Substitutions in a minibinder against a Cupriavidus DUF3562 domain-containing protein

The target was a DUF3562 domain-containing protein from Cupriavidus.

Target sequence: MIRTDSKQQLIRKMAEECHAPEALVADMYEHTMEDLSAQARIRDYLPLMVARRVRQEIKDSQHILH

Starting binder sequence: PEARYVIRALRILLPHMRRGRIEPSDLRFQARFFRRERRRLRSRRARRLVRRAARVLDRLARIIARRGNDPRVMRRAIRTLERILRALEQ

Modelled complex:
Amino acid sequence: MIRTDSKQQLIRKMAEECHAPEALVADMYEHTMEDLSAQARIRDYLPLMVARRVRQEIKDSQHILH
Amino acid sequence: PEARYVIRALRILLPHMRRGRIEPSDLRFQARFFRRERRRLRSRRARRLVRRAARVLDRLARIIARRGNDPRVMRRAIRTLERILRALEQ
Repeated sequence: MIRTDSKQQLIRKMAEECHAPEALVADMYEHTMEDLSAQARIRDYLPLMVARRVRQEIKDSQHILH
Repeated sequence: PEARYVIRALRILLPHMRRGRIEPSDLRFQARFFRRERRRLRSRRARRLVRRAARVLDRLARIIARRGNDPRVMRRAIRTLERILRALEQ
């Protein structure tokens, strides 16, 4: 089970690491979590997988814009 | 390590497998994640190890779906995945 403060800490950490707005990262996180939650029964690894996808999507968008 | 997301996923998955709270769909979902991560790995060794992990999970899912959860089959799969995890952590 993931506590809300753990989610916010992860979002903030990703925003800092990727140099991206926290609000954008939060939106991407929520959308990705919804997508993966529909597919997975074991929820323990969802934050890991969501974070991985969000980081990659930010990296891809920054590459395209440069 | 290069394959850190696979390593972390294995560390989460293995306790679920040991407790026997695993269905074929859980294993197939995890195998899909490993195949996606494998595409991003540069090391030939890491790619081979992750492919092997994904194959173990898919094969186990098929066995469970057809014949149920045999503890001996589960323990063997767990030992193989533990060896892969240790190899990836090098």

All structures here were computed, and the binding outcomes were predicted from them rather than measured.

With p.Tyr5Pro + p.Phe29Val, the target was predicted to be held more weakly than by the starting design, which remained the incumbent. Tyr5, in the binder's first helix, had rested against target Leu48 and Arg52 and hydrogen-bonded to Arg55. Phe29, in its second helix, had covered target Gln39, Ala40, Tyr45 and Met49. The variant could not be placed reliably. Proline disrupts helices and valine lacks a ring's reach, so either could have been responsible.

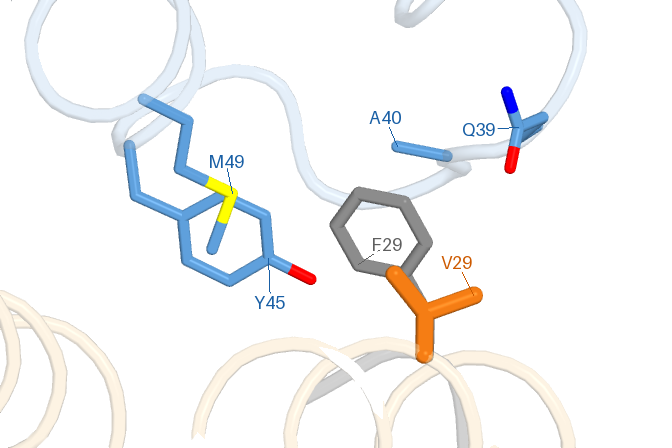
The p.Phe29Val substitution laid onto the earlier pose near target Gln39, Ala40, Tyr45 and Met49, with the old side chain gray, the new one orange and target residues blue. The close-ups each come from a single predicted structure, whose polar contacts are dashed; the text counts only contacts that most of the models share.

What p.Ile12Met + p.Phe33Tyr did to predicted binding was reduce it. In the incumbent, Ile12 of the first helix sat against target Asp44 and Tyr45, and Phe33 of the second against target Met49. No dependable pose emerged. A more flexible chain at 12 or a hydroxyl beside the nonpolar methionine might each have spoiled the fit.

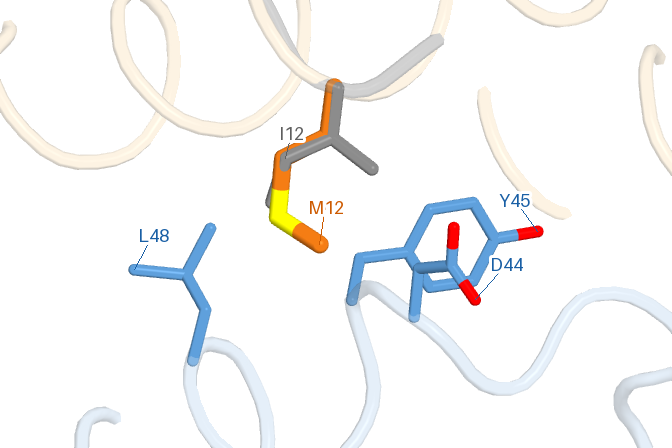
The p.Ile12Met substitution overlaid on the earlier pose, with target Asp44, Tyr45 and Leu48.

Predicted binding with p.Gln30Val improved greatly, and this variant became the incumbent. Gln30, in the binder's second helix, had only grazed target Tyr45 and Met49. Valine packed against Tyr45, and neighboring binder Phe29 gained contact with target Leu46. A compact nonpolar side chain probably suited this hydrophobic patch better than a flexible amide that needs hydrogen-bond partners.

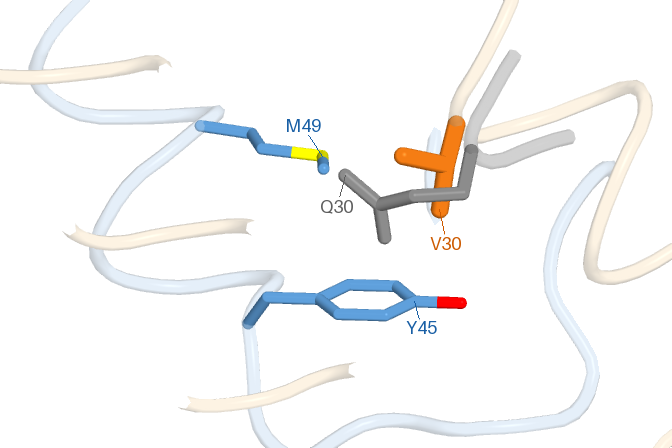
The p.Gln30Val substitution beside target Tyr45 and Met49.

With p.Leu13Ile, the target was expected to be held more weakly than by the Val30 incumbent. Leu13, in the first helix, had brushed target Tyr45, whereas isoleucine kept no consistent contact. Binder Asp26 also stopped packing against target Arg41, and binder Arg40 lost a salt bridge to target Asp60 while approaching the like-charged Arg52. Branching nearer the backbone may have shifted how the helices sat.

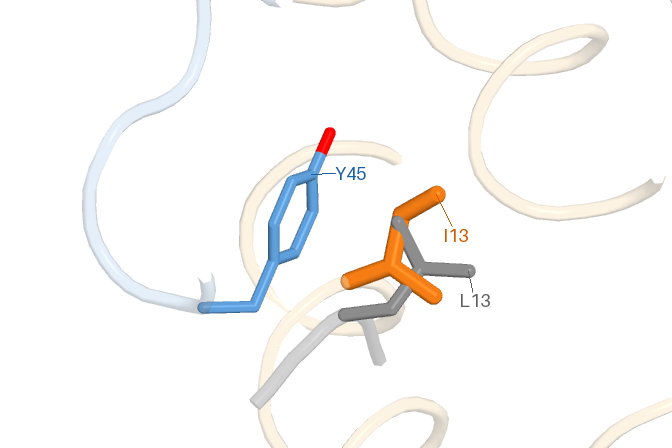
The p.Leu13Ile substitution near target Tyr45.

What p.Ile12Tyr did to computed binding was reduce it sharply. Binder Ile12 had fitted against target Asp44 and Tyr45, and with tyrosine there the complex had no credible pose. Since nothing else was changed, this position appeared sensitive, perhaps because it lacked room for a long aromatic side chain.

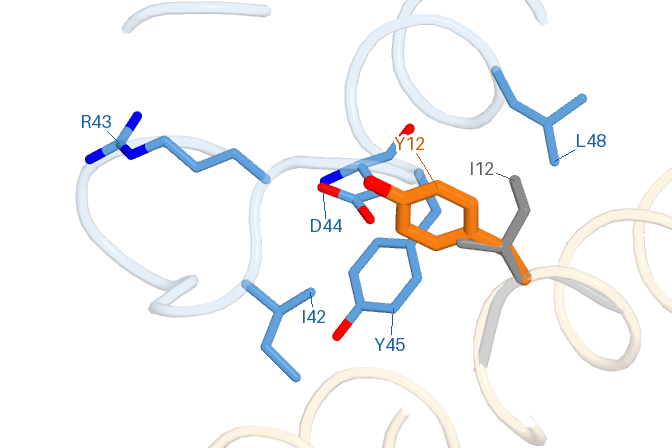
The p.Ile12Tyr substitution laid onto the earlier pose among target Ile42, Arg43, Asp44, Tyr45 and Leu48.

Modelled binding with p.Phe33Ile + p.Arg36His worsened severely. On the incumbent's second helix, Phe33 lay against target Met49 and Arg52, and Arg36 touched target Arg53 despite their shared charge. The variant's placement was uncertain. Any relief of that repulsion may have been outweighed by losing the broad phenyl ring, although the two effects could not be separated.

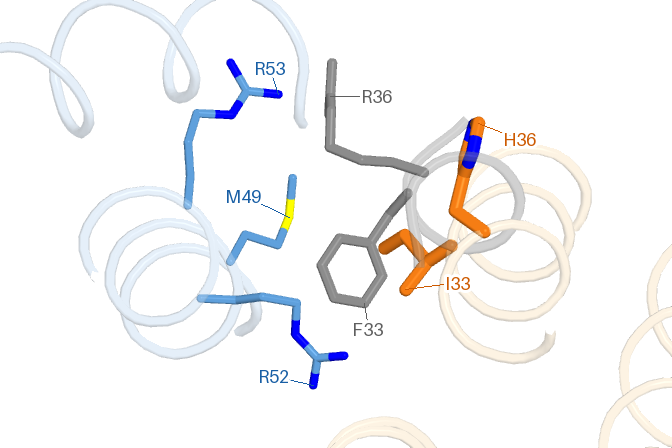
The p.Phe33Ile + p.Arg36His substitutions with target Met49, Arg52 and Arg53.

With p.Tyr5Phe + p.Glu23Ala, a weaker hold on the target was predicted. Binder Phe5 kept tyrosine's packing against target Leu48 and Arg52 but, lacking the hydroxyl, lost the hydrogen bond to Arg55. In the binder's loop, Glu23 had leaned on target Arg41, which alanine scarcely reached. Binder Asp26 traded its packing and salt bridge with Arg41 for a hydrogen bond to that residue's backbone. Polar losses at either site could have explained the decline.

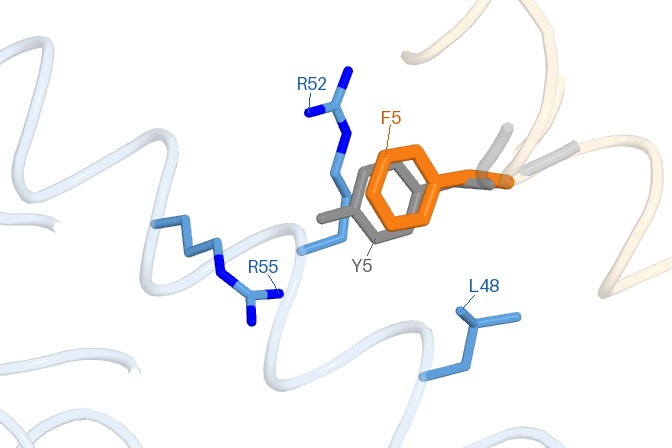
The p.Tyr5Phe substitution with target Leu48, Arg52 and Arg55.

The predicted effect of p.Ile12Lys + p.Phe29Trp was to reduce binding greatly. Binder Ile12 had met target Asp44 and Tyr45, while binder Phe29 had nestled among target Leu36, Gln39, Ala40, Tyr45, Leu46 and Met49. No trustworthy pose remained. Lysine could in principle pair with Asp44, but burying its charge or crowding in the larger tryptophan may have cost more.

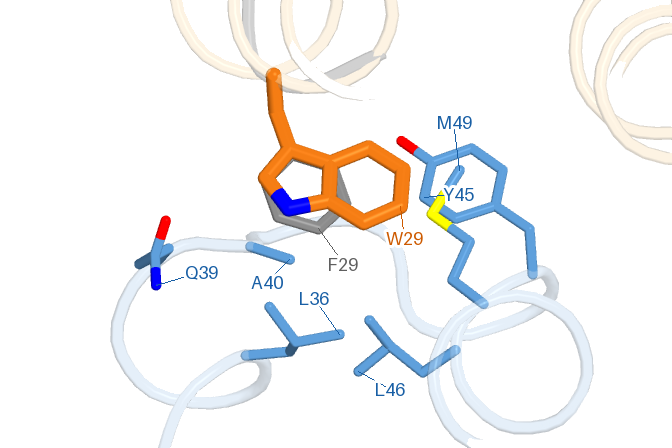
The p.Phe29Trp substitution overlaid on the earlier pose, with target Leu36, Gln39, Ala40, Tyr45, Leu46 and Met49.

Predicted binding with p.Glu23Gln + p.Glu37Lys worsened greatly. Binder Glu23 had touched target Arg41, and Glu37, in the second helix, had packed against and formed a salt bridge with target Arg52. The variant had no convincing pose. Removing one negative charge and reversing another probably left the binder poorly matched to these arginines.

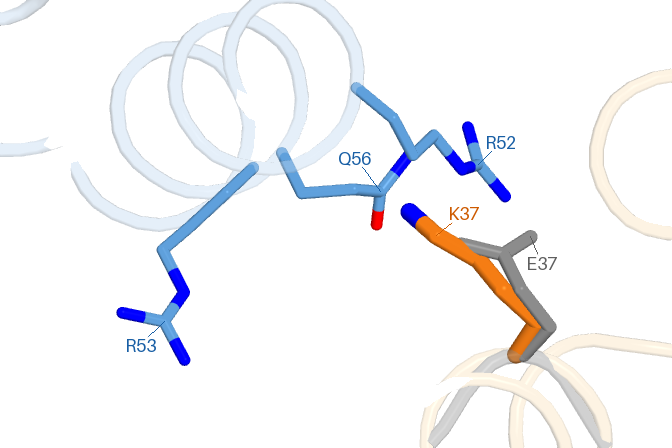
The p.Glu37Lys substitution laid onto the earlier pose near target Arg52, Arg53 and Gln56.

With p.Tyr5Lys + p.Ile12Arg, the target was expected to be held far more weakly. In the incumbent, Tyr5 engaged target Leu48, Arg52 and Arg55, and Ile12 engaged target Asp44 and Tyr45. The variant could not be positioned with confidence. Both substitutions replaced packing surface with a flexible, positive side chain, a likely mismatch for an arginine-rich face.

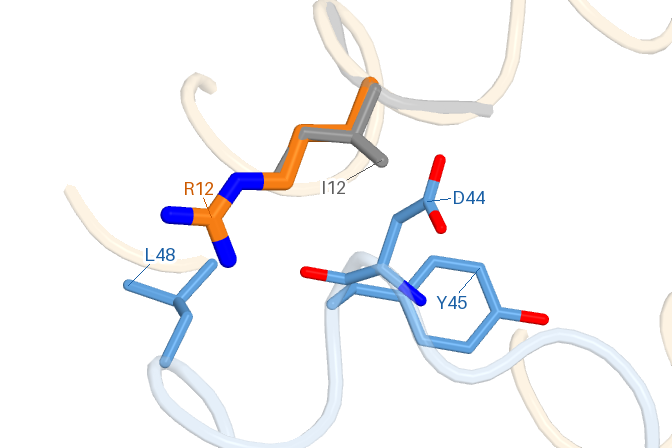
The p.Ile12Arg substitution overlaid on the earlier pose, with target Asp44, Tyr45 and Leu48.

What p.Ala9Ile + p.Arg35His did to predicted binding was improve it, and both were carried into a new incumbent. Ala9, in the first helix, had hardly reached target Leu48 and Met49, whereas isoleucine packed against Tyr45 and Met49. Binder position 35 made no lasting target contact before or after. Filling space at position 9 was thus the likelier explanation, though it was not tested alone. The gain came despite binder Arg4 now lying near target Arg55.

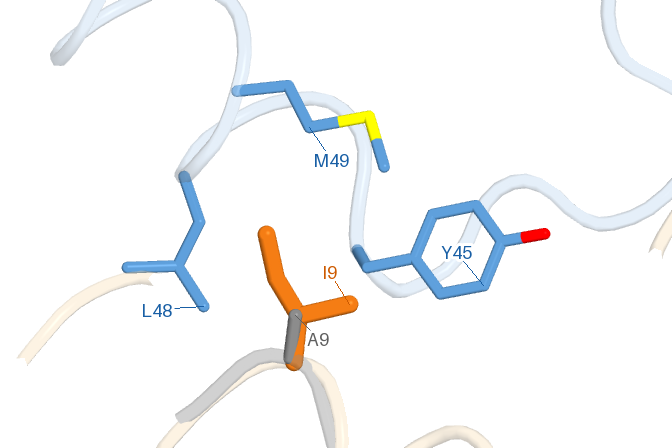
The p.Ala9Ile substitution beside target Tyr45, Leu48 and Met49.

Computed binding with p.Phe29Leu + p.Arg40Tyr held about level, so the incumbent stayed. Binder Leu29 retained only target Ala40 and Met49 from phenylalanine's broad patch. Binder Tyr40 kept arginine's packing against target Gln56 but not its salt bridge to Asp60. Binder Ile9 lost target Tyr45, and binder Asp26 stopped packing against target Arg41. Possibly in compensation, binder Ile22 met target Ile42, Asp26 hydrogen-bonded to the backbone of target Arg41 and Ile42, and binder Arg4 left target Arg55.

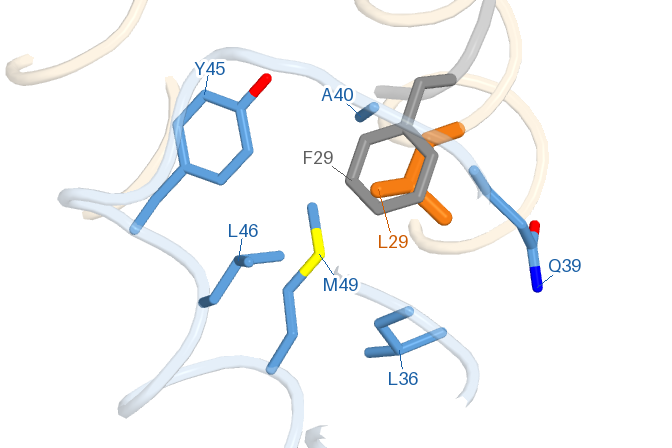
The p.Phe29Leu substitution among target Leu36, Gln39, Ala40, Tyr45, Leu46 and Met49.

With p.Arg8Lys + p.Asp26Lys, a much weaker hold was predicted. Binder Arg8 had rested on target Leu48. Asp26, in the second helix, had packed against target Arg41 and Ile42 and formed a salt bridge with Arg41. No reliable pose was found. The change at 8 preserved charge, so the reversal at 26, facing an arginine, was the more probable cause.

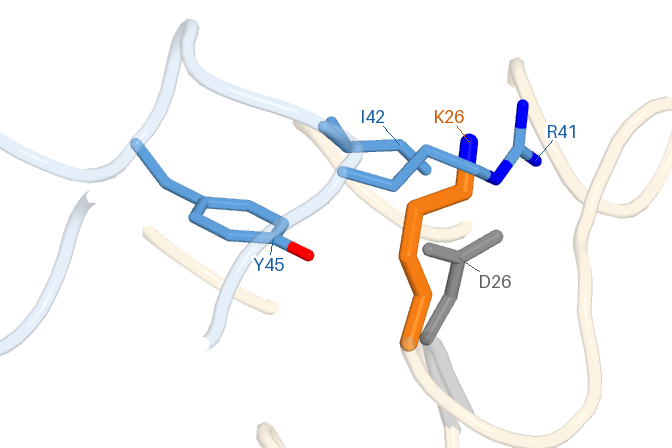
The p.Asp26Lys substitution laid onto the earlier pose near target Arg41, Ile42 and Tyr45.

The modelled effect of p.Arg4Tyr + p.Arg8Glu on binding was to improve it, and the pair joined the incumbent. In the first helix, Arg4 had sat close to target Arg55, while its replacement, tyrosine, lightly touched target Leu48. Glu8 packed against Leu48 as arginine had, and binder Ile9 now did so too. No new salt bridge appeared, so reduced repulsion and closer packing were plausible explanations, with neither substitution isolated.

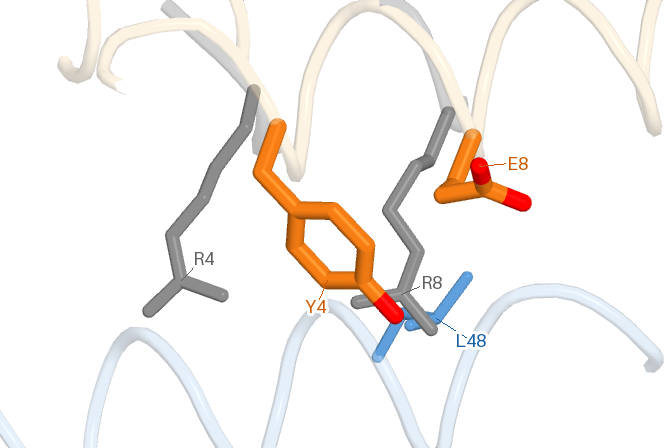
The p.Arg4Tyr + p.Arg8Glu substitutions near target Leu48.

Predicted binding with p.Arg21Glu held roughly steady, and the substitution was not kept. This binder loop residue hydrogen-bonded to target Arg41 through its own backbone both before and after. A contact that did not use the side chain probably explained why reversing the charge mattered so little.

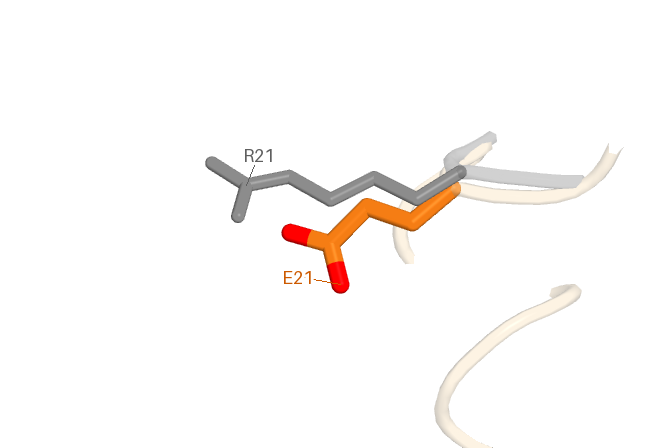
The p.Arg21Glu substitution, with no target residue close enough to be drawn.

With p.Arg21Glu + p.Phe29Leu, the target was expected to be held more weakly. Binder Glu21 lost the backbone hydrogen bond to target Arg41 and merely skimmed Ile42, while binder Leu29 kept only target Gln39 and Met49. The binder's Glu8–Leu48 and Ile9–Tyr45 contacts with the target also went, as did its Asp26 salt bridge to Arg41. Binder Ile22 and Asp26 made new contacts with the target loop, apparently too little to compensate. Because p.Arg21Glu alone had been neutral, suspicion fell on the leucine.

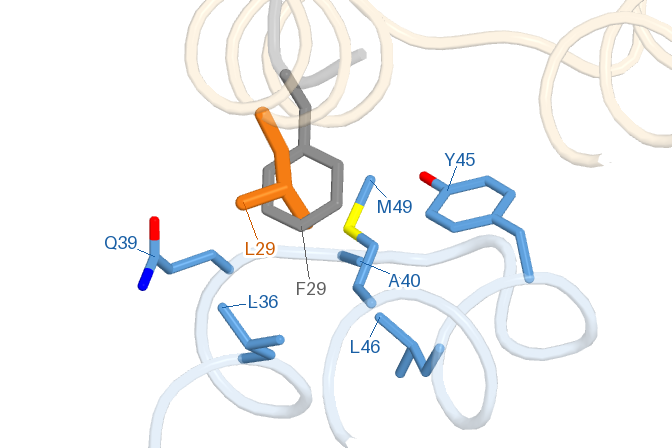
The p.Phe29Leu substitution from the paired variant, with target Leu36, Gln39, Ala40, Tyr45, Leu46 and Met49.

What p.Arg36Gln did to predicted binding was essentially nothing, and the incumbent was unchanged. Binder Arg36 had lain near target Arg53, whereas glutamine made no persistent target contact. That repulsion may have been mild, since long surface side chains can turn toward water.

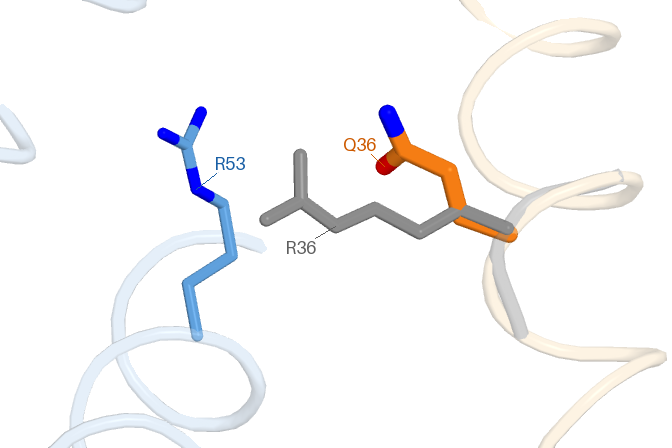
The p.Arg36Gln substitution near target Arg53.

Computed binding with p.Phe29Leu alone worsened. Binder Leu29 touched target Gln39 and Met49 but gave up Leu36, Ala40, Tyr45 and Leu46. Binder Ile22 again met target Ile42, and binder Asp26 bonded to the target's loop backbone. However, binder Glu8 lost target Leu48, and binder Arg21 and Glu23 lost their respective hydrogen bond and salt bridge to target Arg41. Leucine seemed too small to replace the ring. Its earlier neutral result had come with Tyr40 and a different incumbent, either of which might have masked the cost.

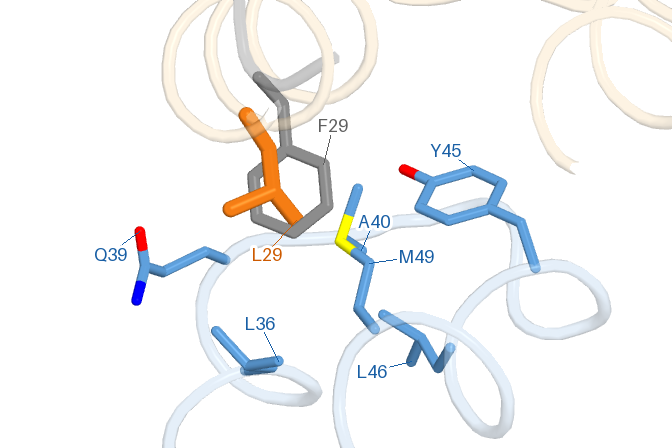
The p.Phe29Leu substitution on its own, with target Leu36, Gln39, Ala40, Tyr45, Leu46 and Met49.

The best design overall carried p.Arg4Tyr + p.Arg8Glu + p.Ala9Ile + p.Gln30Val + p.Arg35His. It had a confidently modelled interface and was predicted to bind far better than the starting design.

Final binder sequence: PEAYYVIEILRILLPHMRRGRIEPSDLRFVARFFHRERRRLRSRRARRLVRRAARVLDRLARIIARRGNDPRVMRRAIRTLERILRALEQ

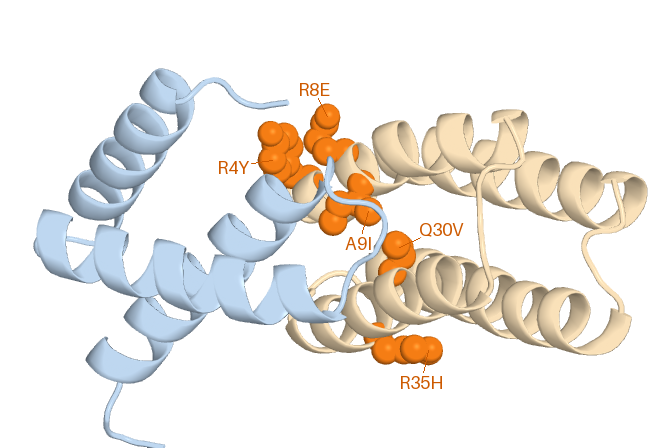
The final complex, with the target pale blue, the binder pale orange and the side chains that differ from the start as orange spheres.

The predictions favored well-fitted nonpolar side chains over the target's Tyr45, Leu48 and Met49. On the binder, that meant valine at 30, the clearest single gain, with isoleucine at 9 and 12, leucine at 13 and phenylalanine at 29. Phe33 and Tyr5 extended this surface, the latter also hydrogen-bonding to target Arg55, although both were only changed in pairs.

Around that core, the favored design placed acidic Glu23 and Asp26 against target Arg41, and Glu37 against target Arg52. It also had Tyr4 and Glu8 in place of arginines. Binder His16 hydrogen-bonded to target Asp44 but was never varied, while positions 21 and 36 each tolerated a change of charge.

The predictions argued against a bulky ring at binder position 12, isoleucine at 13 and a smaller side chain at 29. Less directly, they disfavored stripping the hydroxyl from 5, the ring from 33 or the acid from 23, and placing positive charge at 5, 12, 26 or 37.